A protein surface built around glycine, serine and alanine offers a binder few side chains to grip. The site studied here had such a center, where a helix ran out into a loop and left backbone groups exposed. Around it lay hydrophobic side chains mixed with charged ones, so a binder faced the problem of covering nonpolar surface without stranding polar groups away from water.

The target was an HTH domain-containing protein from a Candidatus Aenigmatarchaeota archaeon, and the binder was a nanobody. All structures and outcomes came from computational assessment of the interface, and none was measured in the laboratory.

Target sequence: MKNNFRERILELLKSRPDGLTILDISIQLRANRNTITKYIYELSGAGVINQRRIGVAKLCSLSKYARRDK

Starting nanobody: QVQLVESGGGLVQAGGSLRLSCAASGSGFTIYGSGWYRQAPGKERELVAAIARSGSTYYADSVKGRFTISRDNAKNTVYLQMNSLKPEDTAVYYCNFRVRYPGASPDDIEQYWGKGTPVTVSS

Backbone model:
């Protein structure tokens, strides 16, 4: 297994509640964009993150259902 | 259309265990994820555990180490093993399936929710 990207993405998004684009995430994690896209798709399909469009950007954020602290 | 049947809830004393099951009926869809959510009175529904299509699992911090999500893909069934239960776990538990039908846009993930199964943990 060449990655812990699932956890790293979730930790990054926890610190950025306004959200990040896939490009932002790939830059911050120093990872291939296609790899990050694959994990974003998996996490979104599981309902752990949401993607939303703001203007021309598509922002990834933790779904409110995935946030630990109330 | 997907129909969800939940079971396994009930009343249990603190420290006890319960196992929830949720079976999805129907065909012609791809399951992209499934999970368990809960809602206590006066609170928002929260994710308890999720399992992705890959099999990777995700847990709320409040249940990590105590709850285990699993699935049986042949039966389209998801399970939640709840150990070391606390009164704070008292809630209605809902299963959720996230599916996509052939020909739908990649962004068209449909969600189906169970009707809910009450869990009460007494001290």
């Amino acid at each position: 297994m060449k990655n812990n990207f699932r956890e790293r993405i979730l930790e990054l998004l926890k610190s950025r509640p306004d959200g990040l684009t896939i490009l932002d995430i790939s830059i911050q994690l120093r990872a291939n964009r296609n790899t990050i896209t694959k994990y974003i798709y998996e996490l979104s399909g599981a309902g752990v993150i949401n993607q939303r469009r703001i203007g021309v950007a598509k922002l990834c954020s933790l779904s409110k259902y995935a946030r630990r602290d109330k | 259309q997907v129909q969800l049947v939940e079971s396994g809830g009930g009343l249990v004393q603190a420290g006890g265990s319960l196992r929830l099951s949720c079976a999805a009926s129907g065909s012609g869809f791809t399951i992209y994820g499934s999970g368990w959510y809960r809602q206590a009175p006066g609170k928002e529904r929260e994710l308890v555990a999720a399992i992705a299509r890959s099999g990777s699992t995700y847990y709320a911090d409040s249940v990590k180490g105590r709850f285990t999500i699993s699935r049986d893909n042949a039966k389209n069934t998801v399970y939640l093993q709840m150990n070391s239960l606390k009164p704070e776990d008292t809630a209605v538990y809902y299963c959720n399936f996230r599916v996509r039908y052939p020909g739908a846009s990649p962004d068209d993930i449909e969600q189906y929710w169970g009707k809910g199964t009450p869990v009460t943990v007494s001290s």

Residues are numbered sequentially along each chain, not by an antibody scheme. Each variant was made from the current lead, the best design up to that point, and compared with it.

## Variant 1: R98W

The CDR3 mutation R98W ranked worse than the starting design. Arginine had rested against target A46 and G47, where the helix ends. The variant could not be placed reliably on the target, so its contacts were unknown, but a rigid indole may have suited this turn less well than a flexible arginine.

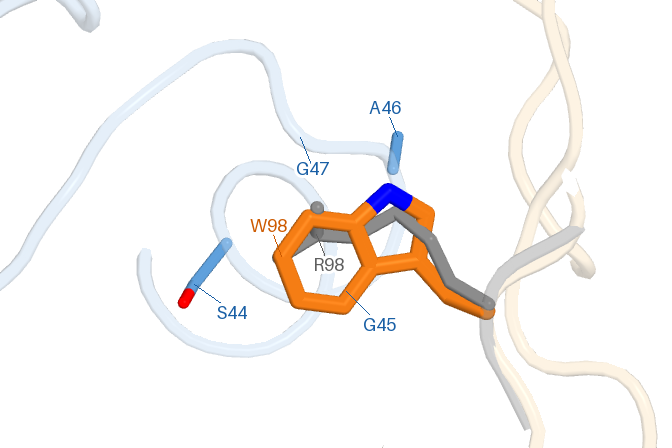
R98W laid onto the earlier pose, with the old side chain in gray, the new one in orange and target S44, G45, A46 and G47 in blue. Only one of the repeated predictions is pictured each time, with dashes for its possible hydrogen bonds; the text counts only contacts that most of the models share.

## Variant 2: A52L

With A52L in CDR2, the nanobody was predicted to bind worse. The alanine methyl group had sat against target E42, and the leucine variant gave no dependable model of the complex. There may have been too little room beside the helix for a larger, branched side chain.

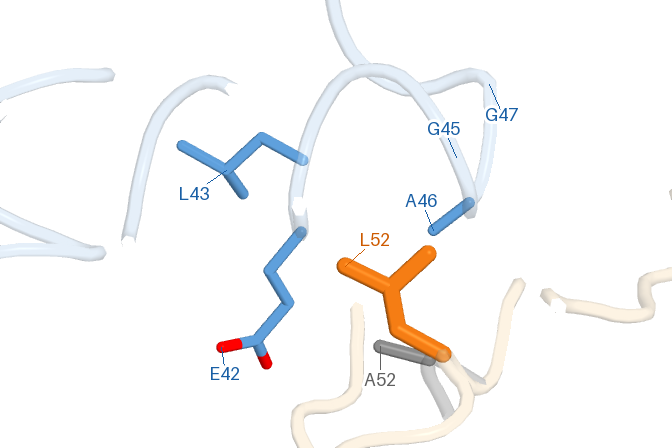
A52L laid onto the earlier pose, near target E42, L43, G45, A46 and G47.

## Variant 3: G33S/S56V

The pair G33S/S56V ranked worse. Binder G33 in CDR1 had grazed target G45 and A46, while S56 in CDR2 had hydrogen-bonded to target R6 and E42. Valine cannot make those side-chain bonds, and serine adds bulk where glycine had none. The new pose was uncertain, and either mutation could have been responsible.

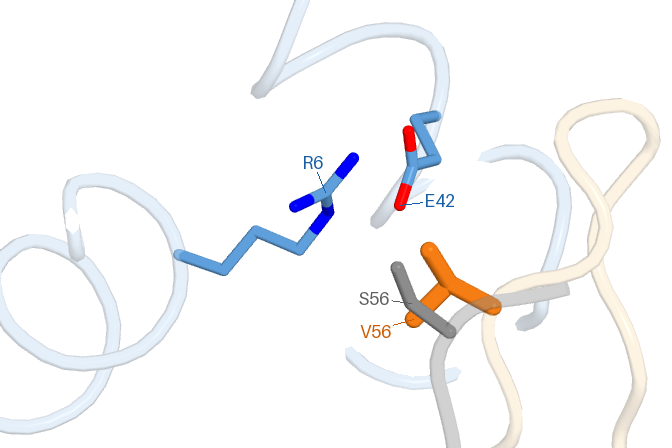
S56V beside target R6 and E42.

## Variant 4: D107Q

D107Q in CDR3 was predicted to bind better and became the current lead. Aspartate had formed a salt bridge with target K58, whereas the longer, neutral glutamine lay against target Y41 and hydrogen-bonded to it. Elsewhere, framework W113 gained contact with target Y65. Exposed salt bridges often contribute little because water already solvates both charges well, so the added packing may have outweighed the loss.

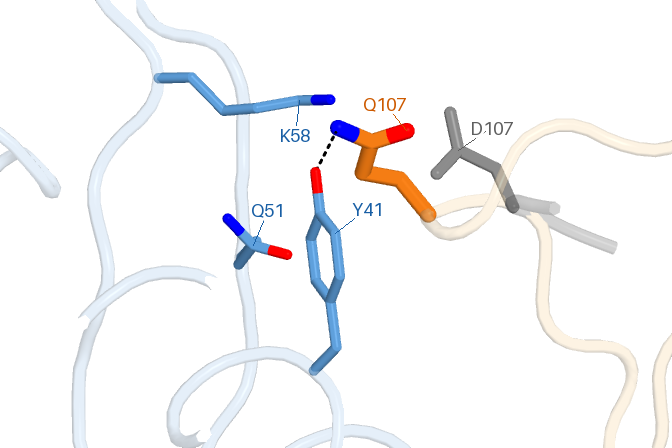
D107Q with target Y41, Q51 and K58.

## Variant 5: G33Y/A50S

G33Y/A50S ranked far worse than the current lead. In that lead, binder G33 made a backbone-to-backbone hydrogen bond with target G45, and A50 in CDR2 touched target A46. No trustworthy pose emerged for the variant. A tyrosine ring could have obstructed the close approach of the backbones, though its effect was not separated from that of the serine.

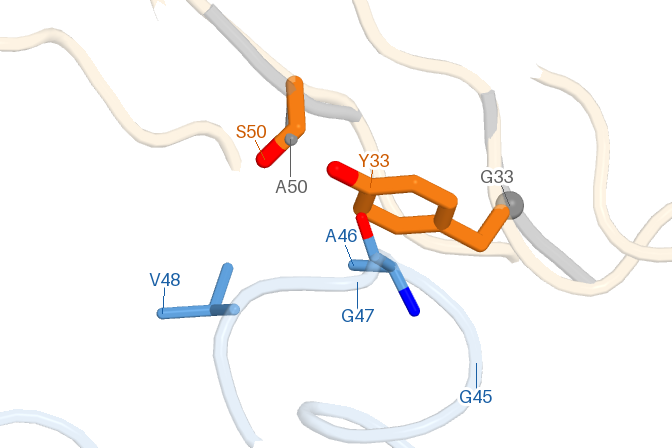
G33Y/A50S laid onto the earlier pose, facing target G45, A46, G47 and V48.

## Variant 6: R98G

Predicted binding was far worse with R98G. The mutation removed the side chain that had covered target A46 and G47, and the nanobody's placement became uncertain. Lost packing was a plausible cause, as was the extra freedom that glycine could give the base of CDR3.

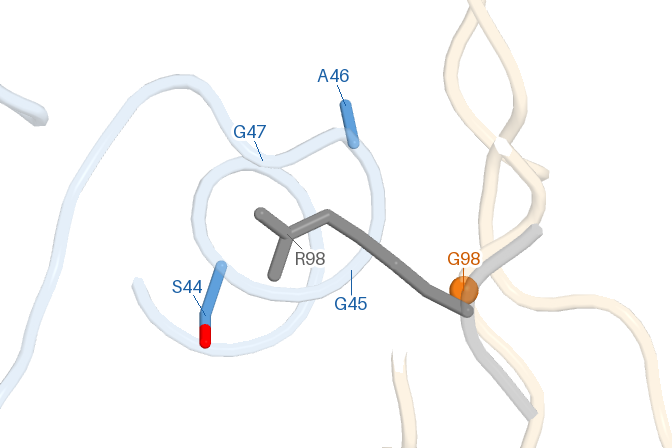
R98G next to target S44, G45, A46 and G47.

## Variant 7: A50S/R98N

The combination A50S/R98N ranked worse. Serine kept alanine's contact with target A46 and added a hydrogen bond to its backbone. Asparagine traded arginine's packing on target A46 and G47 for contact with G45 and hydrogen bonds to the backbone of S44 and G45.

Farther away, binder Y32 met target Y41 and binder D108 paired with target K58, but the hydrogen bonds from binder S56 to target R6 and from binder Y58 to target E42 disappeared. New hydrogen bonds must repay the cost of displacing water, and these may not have made up for what was lost.

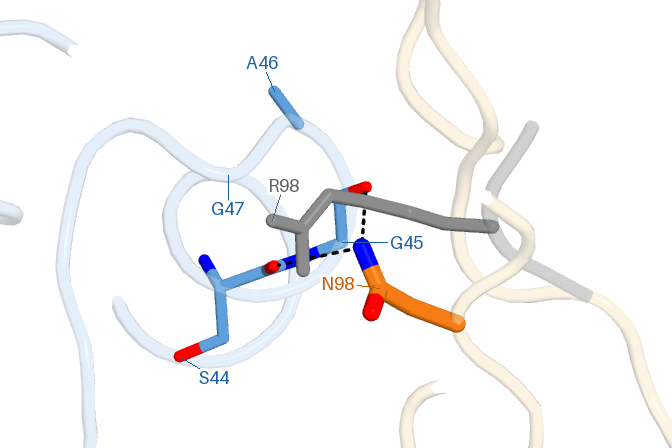
R98N with target S44, G45, A46 and G47.

## Variant 8: A50Y

The A50Y variant was predicted to bind far worse. Alanine had fitted against target A46, one small side chain facing another, and with tyrosine no convincing arrangement of the complex was found. The ring was probably too large for that space.

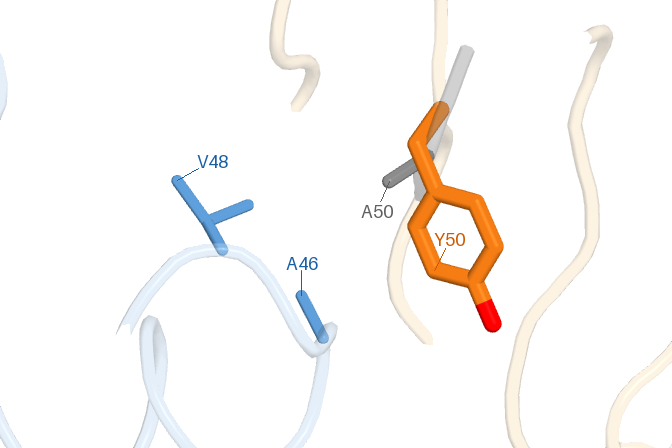
A50Y opposite target A46 and V48.

## Variant 9: Y58L

Y58L in CDR2 ranked far worse. Tyrosine had spread across target R6, L43 and V48 while hydrogen-bonding to E42. The leucine variant had no reliable pose. Leucine is hydrophobic but lacks both the flat ring and the hydroxyl, which suggested that nonpolar character alone was insufficient here.

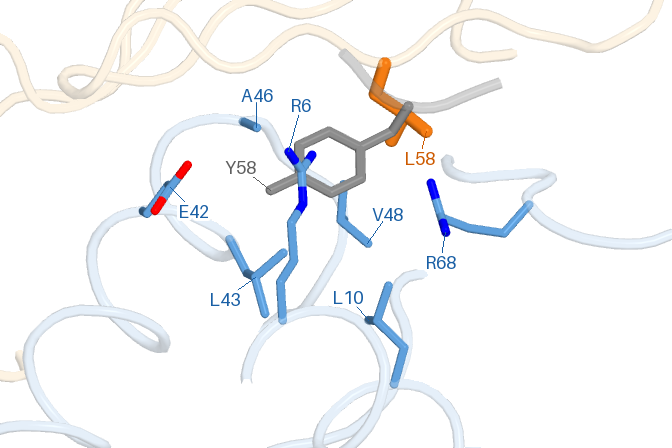
Y58L among target R6, L10, E42, L43 and V48.

## Variant 10: Y58W/R98P

Together, Y58W/R98P gave far worse predicted binding. Binder Y58 had engaged target R6, E42, L43 and V48, and binder R98 had leaned on target A46 and G47. The new contacts could not be established. Tryptophan might have crowded its neighbors, or proline might have distorted CDR3, and this variant could not distinguish the two.

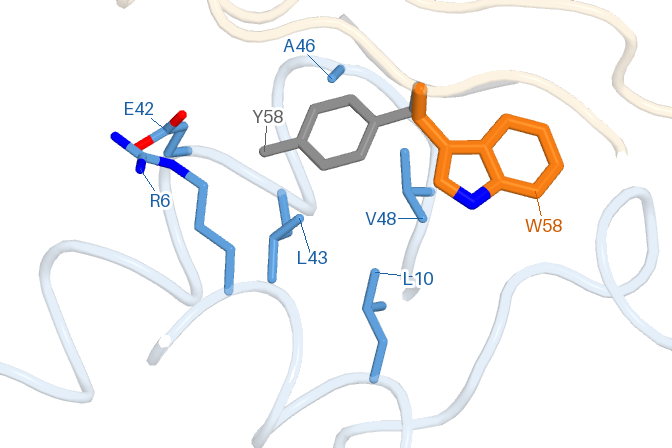
Y58W laid onto the earlier pose, near target R6, L10, E42, L43 and V48.

## Variant 11: R98S

R98S ranked far worse than the current lead, which still carried only D107Q. Serine is much shorter than the arginine that had reached target A46 and G47, and the modelled complex was too uncertain to interpret. Because serine is less flexible than glycine yet fared similarly, loss of the arginine side chain seemed a likelier explanation than loop mobility alone.

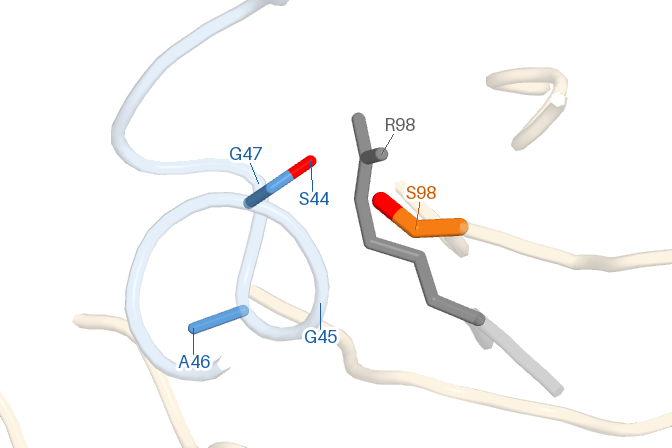
R98S alongside target S44, G45, A46 and G47.

## Variant 12: Y32R/S56W

Y32R/S56W was predicted to bind far better, and both mutations joined D107Q in the current lead. Binder S56 had hydrogen-bonded to target R6 and E42. Tryptophan instead lay across target R6, L10 and L43 and hydrogen-bonded to E7. An indole suits such a mixed patch, since its broad face can cover leucines and an arginine while its NH donates to a carboxylate.

In CDR1, Y32 had only brushed target G45 and A46 in the preceding lead, and arginine made similarly faint contact with these and Y41. Binder R98 gained a hydrogen bond to the backbone of target S44, while binder Y58 gave up target R6, E42 and L43. The contacts pointed toward W56, but neither mutation was tested alone, so the gain belonged to the pair.

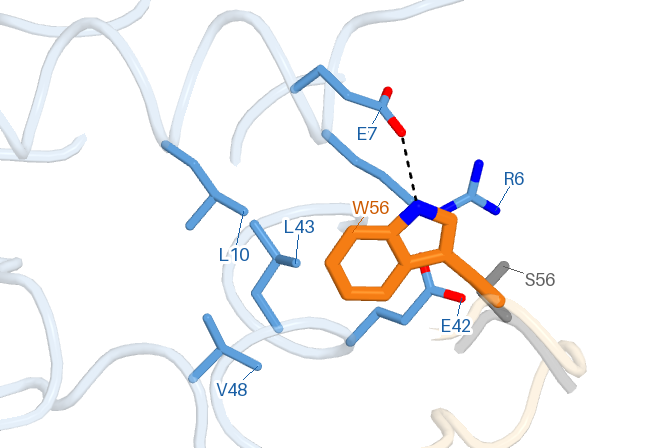
S56W with target R6, E7, L10, E42, L43 and V48.

## Variant 13: Y58I

With Y58I, the design ranked worse. By now tyrosine rested mainly on target V48, and isoleucine only skimmed V48 and L10. Contacts from binder L47 to target V48 and from binder A50 to target A46 were also lost, suggesting that the ring had helped seat its neighbors.

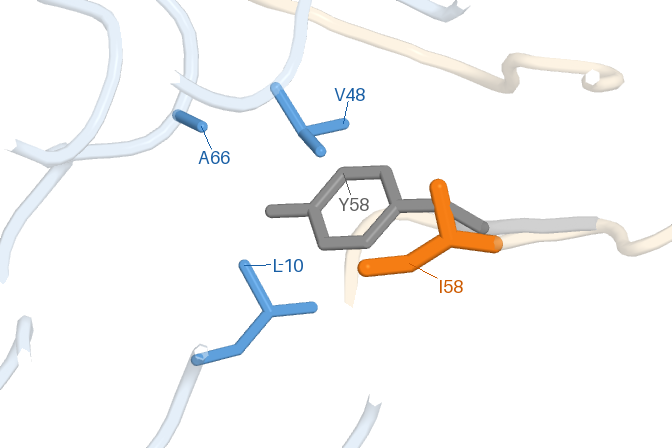
Y58I near target L10, V48 and A66.

## Variant 14: A50M/I109Y

A50M/I109Y was predicted to bind far worse. Methionine contacted target V48 where alanine had met A46. In CDR3, I109 had lacked a stable partner, whereas tyrosine reached target S44 and G45.

The whole nanobody shifted. Framework Y37 and R45 lost their packing on target Y65, and binder L47 lost its backbone hydrogen bond to that residue. Binder E44, R45 and Y58 picked up target Y65, A66 and L10, respectively. Added bulk at either mutated position may have displaced a better-fitting arrangement.

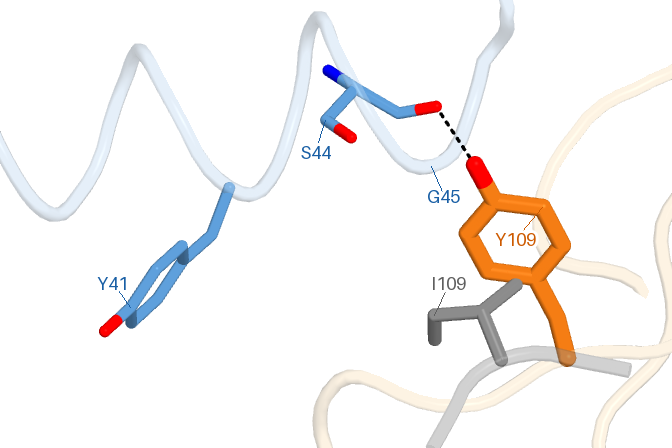
I109Y beside target Y41, S44 and G45.

## Variant 15: Q107P

Q107P left the ranking about the same and was not carried forward. In the current lead, glutamine no longer engaged target Y41 and only grazed K58, while proline had no persistent contact. This part of CDR3 apparently contributed little by this stage, a reminder that a residue's role can change as the rest of a design changes.

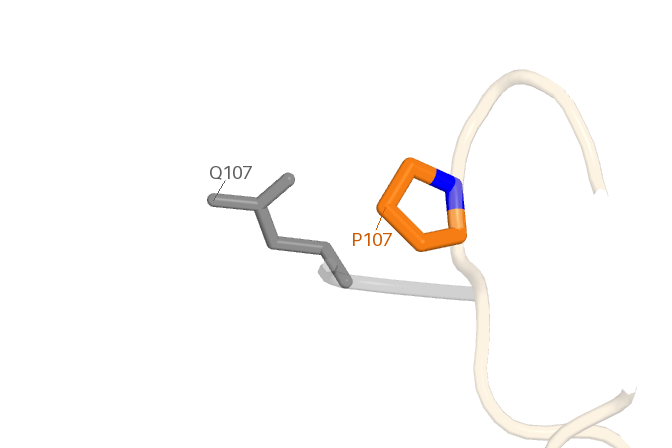
Q107P with the old binder laid onto the new pose and no target residue close enough to draw.

## Variant 16: Q107E

The Q107E variant was predicted to bind about as well as the current lead, so glutamine stayed. Glutamate turned the faint contact with target K58 into a salt bridge. As with the original aspartate, the attraction may have been largely offset by the cost of desolvating and ordering the charged side chains.

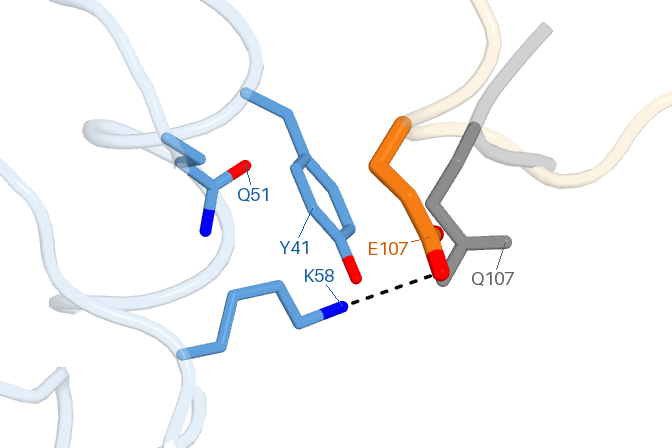
Q107E with target Y41, Q51 and K58.

## Variant 17: R98G

R98G, this time made in the lead containing Y32R/S56W, ranked worse. Arginine had hydrogen-bonded to the backbone of target S44 and lain over G45 and G47, whereas glycine scarcely reached G45. The penalty was milder than before, perhaps because the rest of the interface now held the nanobody in place more effectively.

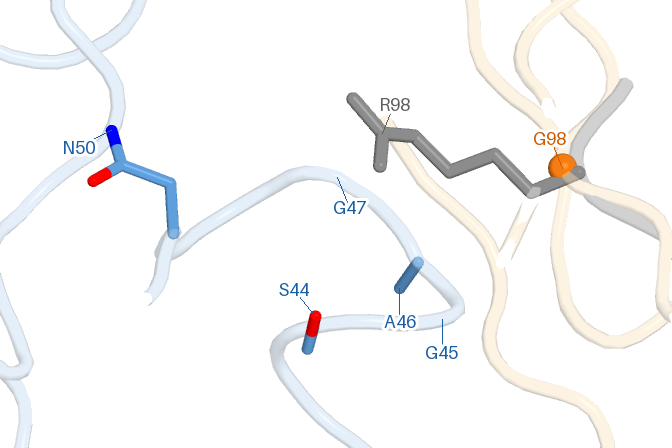
R98G facing target S44, G45, A46, G47 and N50.

## Variant 18: S34T

Predicted binding was essentially unchanged by S34T in CDR1, and serine was retained. Both side chains made only glancing contact with target A46. The extra methyl group seemed to be tolerated without finding useful surface to cover.

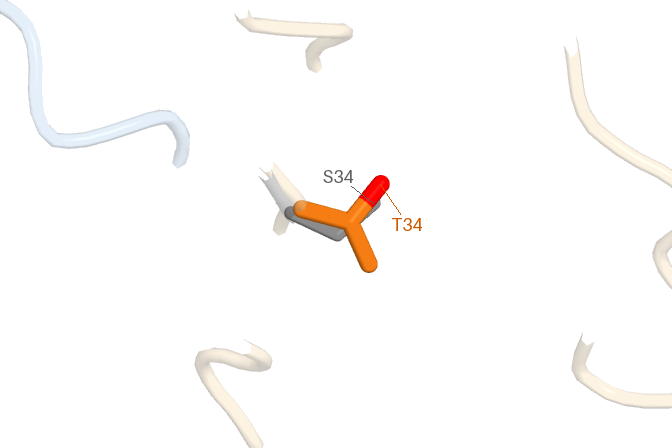
S34T, with no target residue near enough to be shown.

## Variant 19: Y58H

Y58H ranked about level with the current lead and did not replace it. Histidine preserved tyrosine's contact with target V48. Binder W56 also gained contact with V48, while binder L47 exchanged target V48 for A66. Set beside the isoleucine result, this suggested that a flat ring mattered more in this lead than the tyrosine hydroxyl.

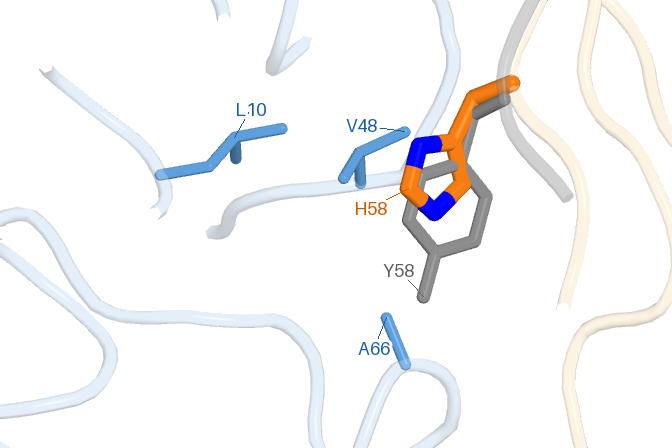
Y58H near target L10, V48 and A66.

## The resulting design

The best design overall was variant 12, which carried Y32R/S56W/D107Q. It ranked far better than the starting nanobody, and its interface was predicted with confidence.

Final sequence: QVQLVESGGGLVQAGGSLRLSCAASGSGFTIRGSGWYRQAPGKERELVAAIARSGWTYYADSVKGRFTISRDNAKNTVYLQMNSLKPEDTAVYYCNFRVRYPGASPQDIEQYWGKGTPVTVSS

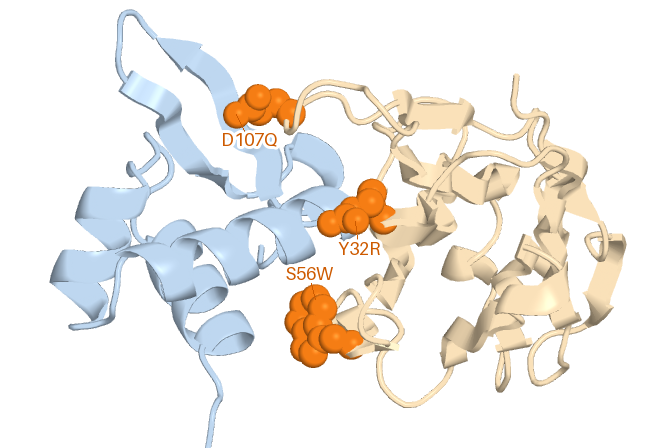
The whole final complex, with the target in pale blue, the binder in pale orange and the side chains of Y32R/S56W/D107Q as orange spheres.

## What this target wants from a binder

The predictions favored small binder residues against the target helix: G33 for a backbone hydrogen bond with target G45, A50 against target A46 and A52 against target E42. Every variant that enlarged one of them ranked worse, although only A50Y and A52L isolated the effect. At binder position 98, they favored arginine over every replacement tried, probably because it could lie along target G45 and G47 while bonding to the backbone of S44.

Beside this center, the models favored aromatic side chains. Binder W56, introduced together with R32, covered target R6, L10 and L43 and hydrogen-bonded to E7. Tyrosine or histidine at binder position 58 suited target V48, whereas leucine and isoleucine fared worse. Framework Y37, R45, L47 and W113 gathered around target Y65, with L47 adding a backbone hydrogen bond, though none was tested by mutation. Nor was framework D61, which remained close to the like-charged target D69.

Binder positions 34 and 107 tolerated the changes tried in the final lead, and a salt bridge to target K58 brought no predicted advantage. Overall, the predictions favored keeping a close fit at the helix and broad packing beside it, while avoiding bulk at the center, removal of R98, and new contacts that came at the expense of the framework's hold on target Y65.